# Editing a minibinder against a bacterial restriction endonuclease

The starting design is a 72-residue minibinder that lays its third strand alongside a strand of its target, a bacterial restriction endonuclease. Every complex described here is a computed model, and every outcome is a prediction drawn from those models.

Target: MYSQIRQAIADIEWPPGSGSFTIRKQSGKKRGEGSGVKPIKDACMAKLQGFGWDLETTLDIATFTRPGPIDATCYVKSKEKYFALEWETGNISSSHRAVNKMAVGLLKEILIGGVLILPTRELYQYLTDRIGNFRELAPYFPMWKALNIKEGFLAIIAVEHDHASTDVPRIGKGTNGRAMG

Starting design: MEEEESDSEEEEAKIKLLDNAVVVERRVRVGGRRIYEVIIYFWSDGLSDEDREELRKRANDDLDEFLEEVDD

Backbone model:
């Protein structure tokens, strides 16, 4: 299961069909100029679905209004618990919420594992400035390490590009193709 | 993050044993792609120091196998 996540990340490519992950070498710090991540997220989720993962799964973990779906889950029969994965496409507060939701799932023994995927700081510089990155989560690890979880794991995986080049297009944001600025 | 060796491109894991967890921080290569991971493995009380050391070693070598073994 975890090795399937690594493989899905290792298979990320941009542009499509190129065989490598080349990000457009263009700062994301100016409005409308950074890359999104949704197309590469969607390709990873499709690969996980091919491995047998369930996409957009609703689990009743820590919600009191509408529980949002989890990007991908896998049922671990031997543990009678779920393995959950979130790919962060929102801002840093969405990232904190995703980790805390998975931590609650671990505390309630609904999950055996929780994984958050987000970019490294190095990749982040070429993405829109709203997307969270690994450096922004690092100060919170002392809190997560101290949780009294009976059994399981909580993981953060940082995705990074292979190359940066001006010769590739920006990754789209996954809306109707219209720039929002 | 205080452990900035993650930028050194080394593939070795950094392992910290805490009272209730093993923390693994590593950069791995899968098909030439560098992947950076921070994993916190939790347990309840009752593990000996020897059991925790064994979990640390296995977490460094094979995460999927480690998960299957705790199913015993």
């Amino acid at each position: 299961m975890y090795s399937q996540i690594r493989q899905a990340i290792a298979d990320i490519e941009w542009p499509p069909g190129s065989g490598s992950f080349t990000i457009r070498k263009q700062s994301g710090k100016k409005r409308g100029e950074g890359s999104g991540v949704k197309p590469i997220k969607d390709a990873c989720m499709a690969k996980l679905q091919g491995f047998g993962w369930d996409l957009e799964t609703t689990l009743d973990i820590a919600t009191f209004t509408r529980p949002g779906p989890i990007d991908a889950t896998c049922y671990v029969k031997s543990k009678e618990k779920y393995f959950a994965l979130e790919w962060e496409t929102g801002n840093i507060s969405s990232s904190h919420r995703a980790v805390n939701k998975m931590a609650v799932g671990l505390l309630k023994e609904i999950l055996i594992g929780g994984v958050l995927i987000l970019p490294t700081r190095e990749l982040y510089q070429y993405l829109t400035d709203r997307i969270g990155n690994f450096r922004e989560l690092a100060p919170y690890f002392p809190m997560w390490k101290a949780l009294n979880i009976k059994e399981g794991f909580l993981a953060i995986i940082a995705v990074e590009h292979d190359h940066a080049s001006t010769d590739v297009p920006r990754i789209g944001k996954g809306t109707n193709g219209r720039a929002m600025g | 993050m205080e452990e900035e060796e993650s930028d050194s491109e080394e593939e070795e894991a950094k392992i910290k044993l805490l009272d209730n967890a093993v923390v693994v921080e590593r950069r791995v290569r899968v098909g030439g792609r560098r992947i950076y991971e921070v994993i916190i493995y939790f347990w309840s009380d009752g593990l000996s120091d020897e059991d925790r050391e064994e979990l640390r070693k296995r977490a460094n070598d094979d995460l999927d196998e480690f998960l299957e073994e705790v199913d015993d």

Binder residues Tyr36, Val38, Ile40 and Phe42 form backbone hydrogen bonds with target Ala158, Ile156, Leu154 and Gly152. Their side chains face a surface that includes target Phe134, Phe141, Trp144 and Lys145. On the strand's other face, binder Glu37 meets target Tyr2 and Arg6.

Each variant is compared with the reference, the best design so far. Its edits are carried forward only if it becomes the new reference.

## Ile40Glu

Ile40Glu scores below the starting design. The isoleucine, in the pairing strand, rests against target Trp144 and Lys145, whereas the variant cannot be docked reliably. Burying a charge in this largely nonpolar spot is probably costly.

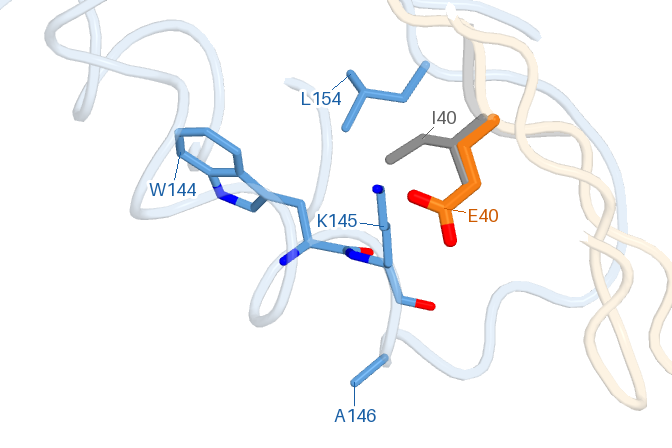
Ile40Glu near target Trp144, Lys145 and Leu154, with the old side chain gray, the new one orange and target residues blue. Dashes in these pictures mark polar contacts in a single prediction; the discussion ignores those that don't recur across predictions.

## Ile35Gln and Glu37Ala

Together, Ile35Gln and Glu37Ala score far below the reference. Binder Ile35 touches target Arg6 and Ile9, while Glu37 hydrogen-bonds to target Tyr2 and forms a salt bridge with Arg6. The variant has no dependable placement, and either the added polarity or the lost charge could be responsible.

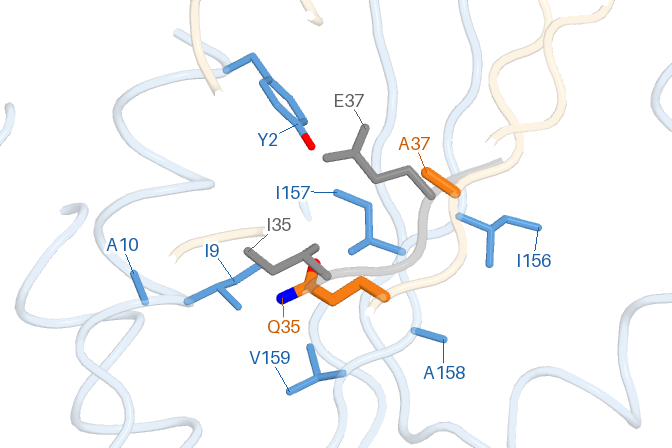
Ile35Gln and Glu37Ala with target Tyr2, Ile9 and Ile157.

## Arg26Tyr

Arg26Tyr scores far below the reference. This second-strand arginine lies close to target Arg6, so removing its positive charge might seem helpful. Yet the modelled complex becomes uncertain, for reasons the contacts do not reveal.

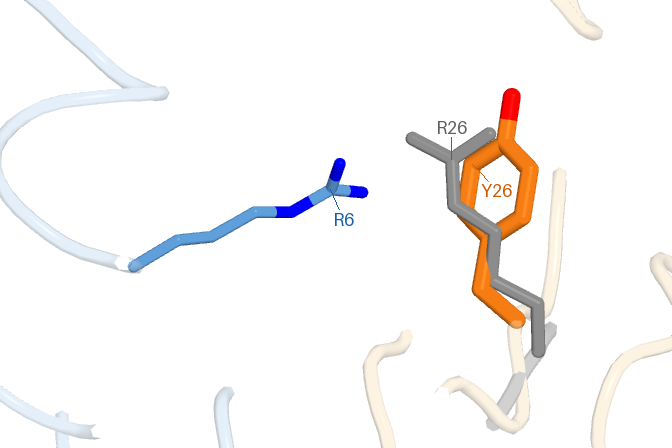
Arg26Tyr beside target Arg6.

## Asp71Leu

Asp71Leu scores above the reference. Near the binder's C-terminus, the aspartate lies against target Lys79, but leucine settles onto target Tyr2 and Phe153. A nonpolar side chain plausibly suits these aromatic rings better than a carboxylate would. This variant becomes the reference.

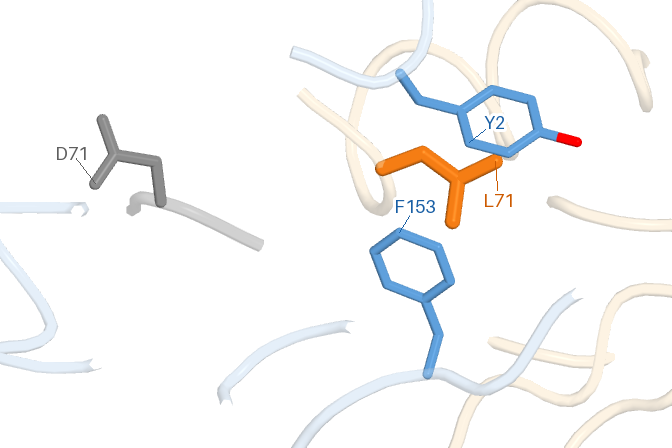
Asp71Leu with target Tyr2 and Phe153, the old binder overlaid on the new pose.

## Arg26Tyr and Tyr36Phe

Combining Arg26Tyr with Tyr36Phe gives a variant that scores far below the reference. Binder Tyr36 ordinarily covers target Phe134 and Ala158, but no reliable arrangement emerges to show what losing its hydroxyl does. Arg26Tyr, already harmful alone, may be explanation enough.

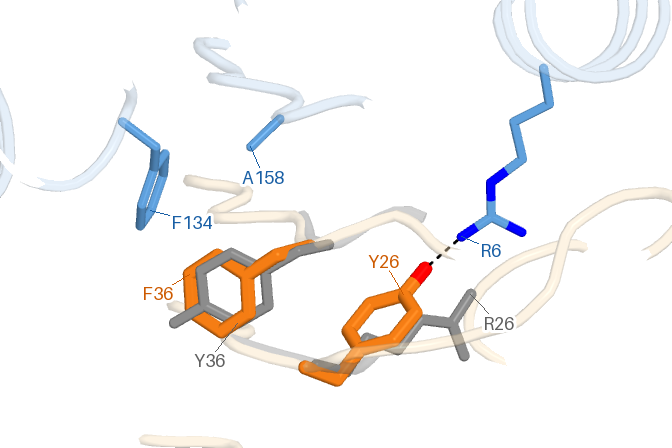
Tyr36Phe and Arg26Tyr with target Arg6, Phe134 and Ala158.

## Tyr41Phe and Leu67Phe

With Tyr41Phe and Leu67Phe, the design scores below the reference. Strand position 41 keeps its contact with target Phe153 but leaves Gly152, and Phe67, in the binder's second helix, reaches target Tyr2. Binder Asp72 loses its hydrogen bonds to the backbone of target Met1 and Tyr2, so the added ring may disturb the binder's tail.

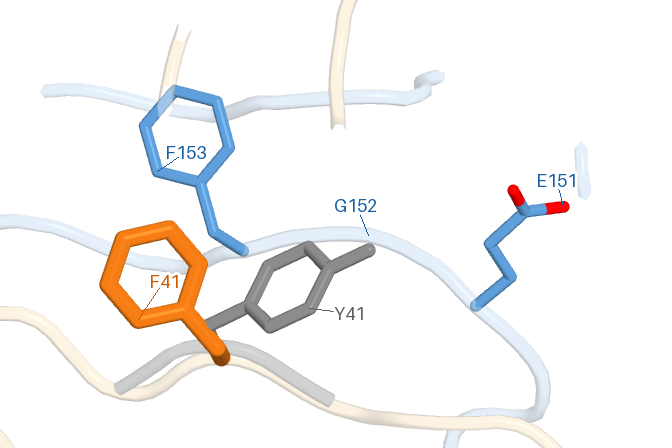
Tyr41Phe beside target Glu151, Gly152 and Phe153.

## Val23Asp and Phe42Met

Val23Asp plus Phe42Met scores below the reference. Asp23, in the binder's second strand, gains a salt bridge to target Lys145. Methionine retains contact with target Ile149 but gives up the ring's packing against Leu147 and Gly152, and binder Ile40 parts from target Trp144. The lost packing may outweigh the new charge pair.

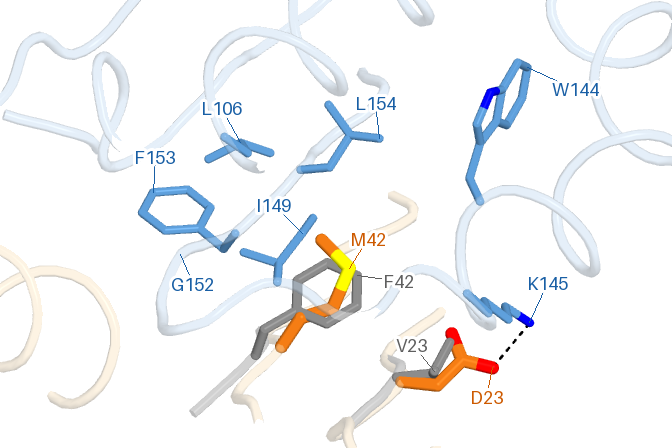
Phe42Met and Val23Asp with target Trp144, Lys145, Ile149 and Gly152.

## Tyr41Trp and Phe42Tyr

The variant carrying Tyr41Trp and Phe42Tyr scores about level with the reference, which stays. Tryptophan still leans on target Phe153. Tyrosine keeps target Ile149 and Gly152, loses Leu147 and adds a hydrogen bond to the Trp144 backbone. Both positions appear to tolerate another aromatic residue.

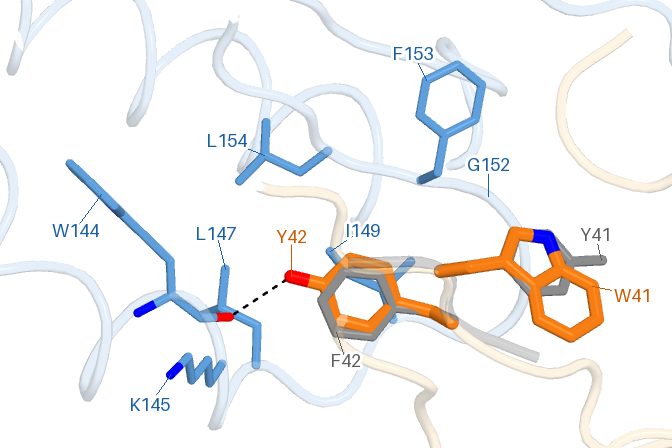
Phe42Tyr and Tyr41Trp with target Trp144, Ile149 and Phe153.

## Glu25Leu and Gly31Lys

Glu25Leu and Gly31Lys together score below the reference. Binder position 25 makes no lasting target contact with either side chain. The new loop lysine lies on target Ala10 and pairs with Asp11, but binder Tyr36 slips off target Phe134, and binder Leu71 off target Tyr2. Replacing a flexible glycine may shift the fit, though neither edit is tested alone.

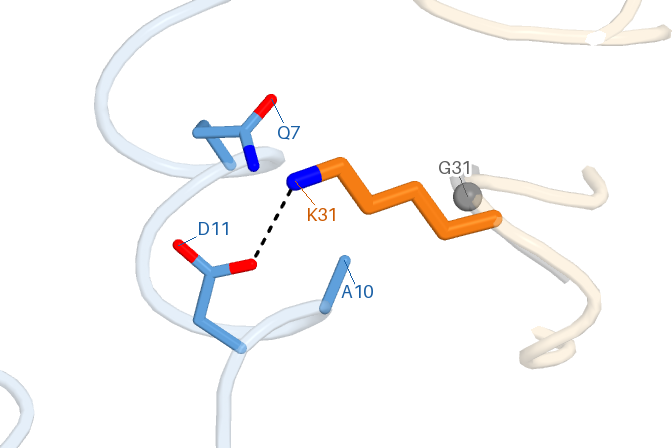
Gly31Lys near target Gln7, Ala10 and Asp11.

## Asn20Phe and Ile40Val

Asn20Phe with Ile40Val scores far below the reference. Binder loop position 20 goes from grazing target Leu147 and Asn148 to resting on Lys145. Valine preserves the backbone bond to target Leu154 but no longer reaches Trp144 or Lys145, suggesting that it is too short for this site.

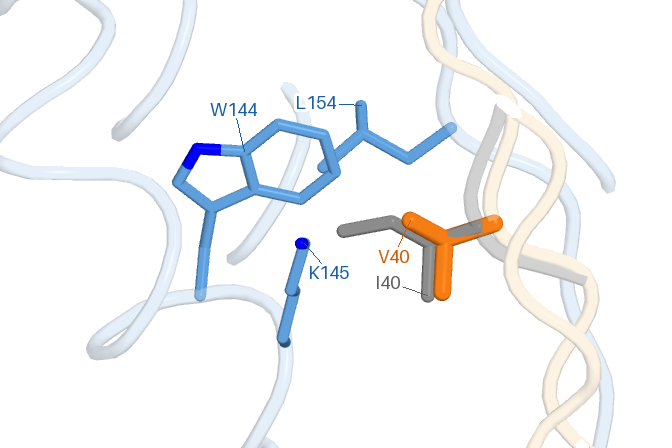
Ile40Val with target Trp144, Lys145 and Leu154.

## Leu18Glu and Glu37Tyr

The pair Leu18Glu and Glu37Tyr scores far below the reference. Binder loop position 18 only brushes target Lys145, before and after. Tyrosine lies against target Arg6 and Ile157 but lacks glutamate's hydrogen bond to target Tyr2 and salt bridge to Arg6, the likelier source of the loss.

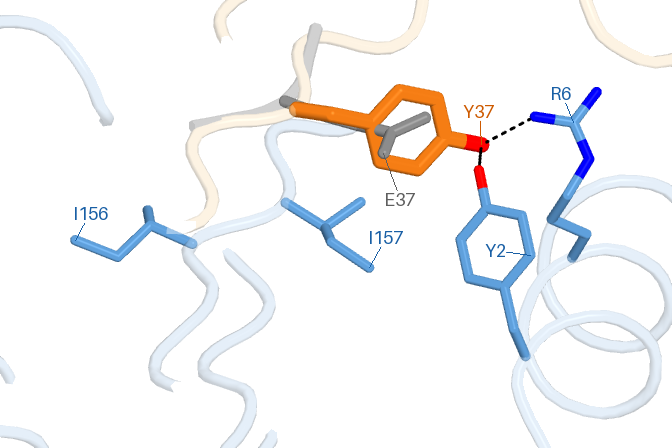
Glu37Tyr with target Tyr2, Arg6 and Ile157.

## Lys16Glu and Tyr41Lys

With Lys16Glu and Tyr41Lys, the design scores above the reference and replaces it. Reversing the charge at position 16, in the binder's first strand, creates a salt bridge to target Lys145 where there was no stable contact. Binder Lys41 still touches target Phe153, presumably through its hydrocarbon stem. Either edit could supply the gain.

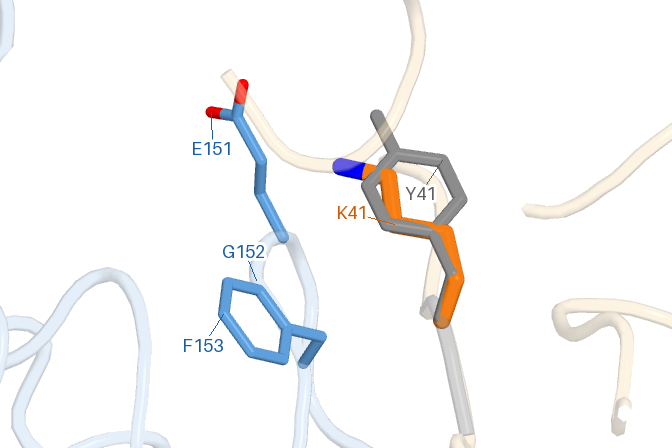
Tyr41Lys beside target Glu151, Gly152 and Phe153.

## Ile40Tyr and Asp64Glu

Ile40Tyr plus Asp64Glu scores below the reference. Tyrosine stays on target Trp144 and Lys145 and adds a hydrogen bond to the Phe141 backbone, while Glu64, in the binder's second helix, pairs with target Arg6. Binder Val23 loses touch with target Lys145. Crowding by the ring is possible, but the contacts give no clear explanation.

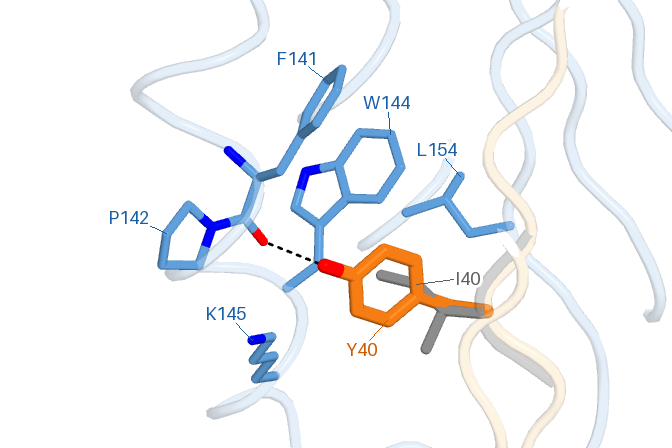
Ile40Tyr among target Phe141, Trp144 and Lys145.

## Val23Glu and Val30Arg

Val23Glu and Val30Arg jointly score far below the reference. In the binder's second strand, Val23 meets target Lys145, and Val30 meets target Arg6 and Ala10. The charged replacements leave no trustworthy model of the complex. Repulsion between the new arginine and target Arg6 is one possible cause.

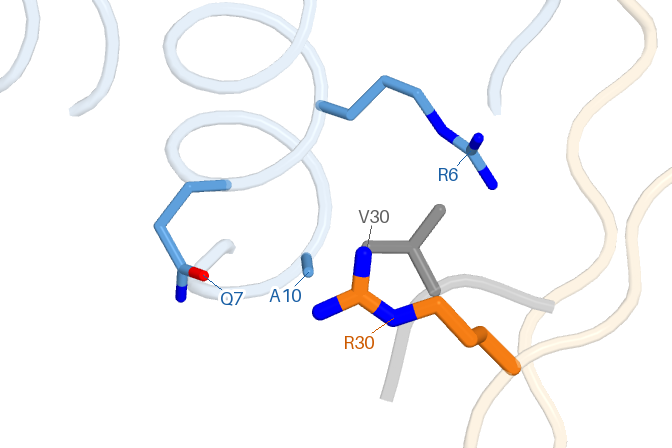
Val30Arg near target Arg6, Gln7 and Ala10.

## Glu16Asn and Tyr36Lys

Glu16Asn with Tyr36Lys scores about the same as the reference and is not kept. Asparagine gives up the salt bridge to target Lys145, while lysine maintains contact with target Phe134 and the backbone bond to Ala158. The bridge may be dispensable, or a new backbone bond from binder Arg34 to target Glu160 may compensate.

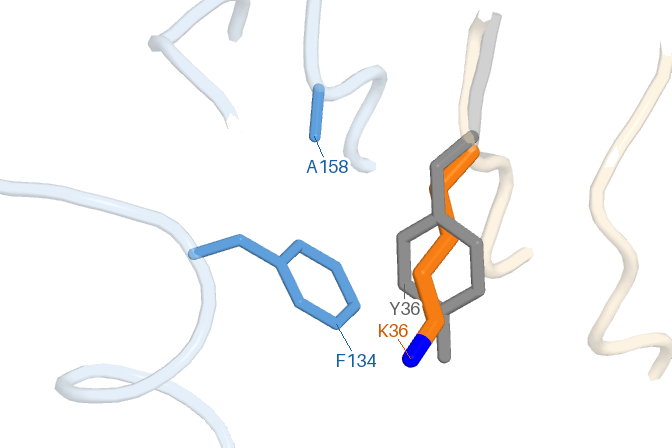
Tyr36Lys with target Phe134 and Ala158.

## Val28Ser and Val38Phe

The variant with Val28Ser and Val38Phe scores above the reference, and both edits are carried forward. Binder position 28, previously without a stable contact, just skims target Arg6. In the pairing strand, phenylalanine keeps valine's contacts with target Phe134 and Phe141 and extends to Lys145 and Ile156. Fuller coverage of this surface is the likely benefit, although the serine's share is unknown.

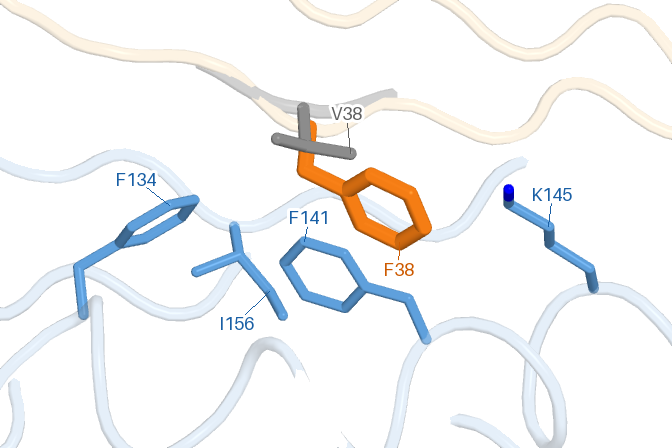
Val38Phe among target Phe134, Phe141, Lys145 and Ile156.

## Glu37Leu and Trp43Phe

Glu37Leu and Trp43Phe together score below the reference. Binder position 43 stays at the fringe, near target Lys150. Leucine retains contact with target Ile157 but cannot make glutamate's polar bonds to target Tyr2 and Arg6. Binder Asp64 now pairs with that arginine, apparently without making up the difference.

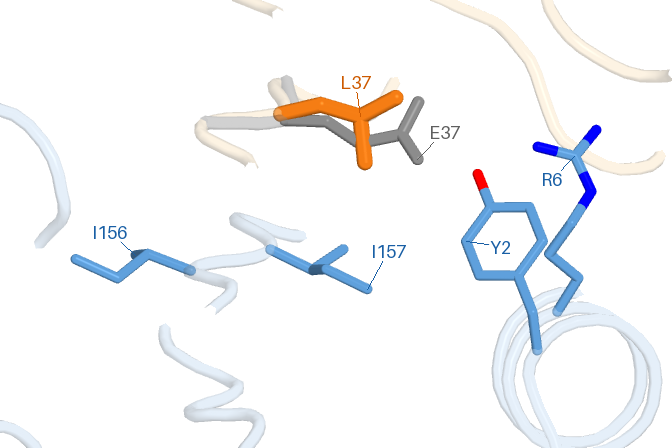
Glu37Leu with target Tyr2, Arg6 and Ile157.

## Glu16Gln and Lys41Arg

Glu16Gln plus Lys41Arg scores roughly even with the reference, so neither edit is kept. Glutamine turns the salt bridge to target Lys145 into a hydrogen bond. Arginine stays on target Phe153 and gains a salt bridge to Glu151. The changes may offset each other, or both may matter little.

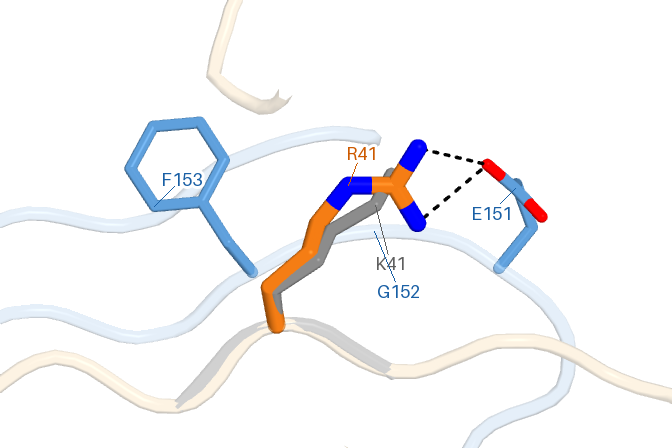
Lys41Arg beside target Glu151, Gly152 and Phe153.

## The final design and what the target wants

The best design carries Lys16Glu, Val28Ser, Val38Phe, Tyr41Lys and Asp71Leu. It scores far above the start, and its interface is predicted with confidence.

Final design: MEEEESDSEEEEAKIELLDNAVVVERRSRVGGRRIYEFIIKFWSDGLSDEDREELRKRANDDLDEFLEEVLD

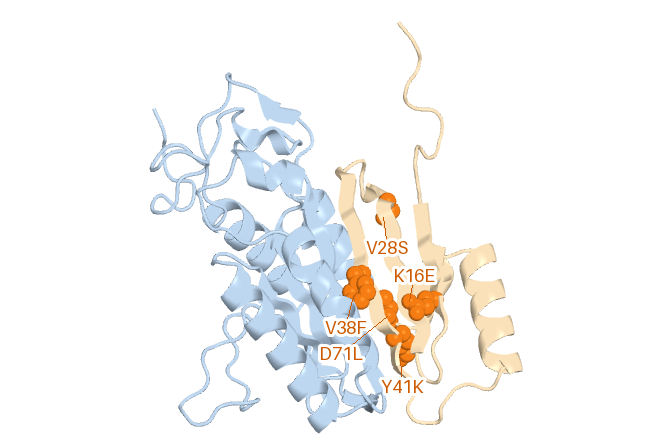
The final complex, with the target pale blue, the binder pale orange and side chains that differ from the start as orange spheres.

The predictions favor a binder strand whose even positions from 34 to 44 pair with the target backbone between Lys150 and Glu160. On one face, they favor nonpolar side chains of suitable size: phenylalanine at 38 against target Phe134 and Phe141, isoleucine at 40 against target Trp144 and Lys145, and an aromatic ring at 42 by target Ile149. On the other, they favor glutamate at 37 for target Tyr2 and Arg6, and leucine at 71 for target Tyr2 and Phe153. Binder positions 16, 36 and 41 appear more permissive.

The predictions argue against tyrosine at binder position 26 and glutamate at 40. Less certainly, because the edits come in pairs, they also argue against resizing Ile40, replacing Glu37, or putting charges at 23 and 30. An extra salt bridge is no assurance of tighter predicted binding, as several variants gain one, lose existing packing and score lower.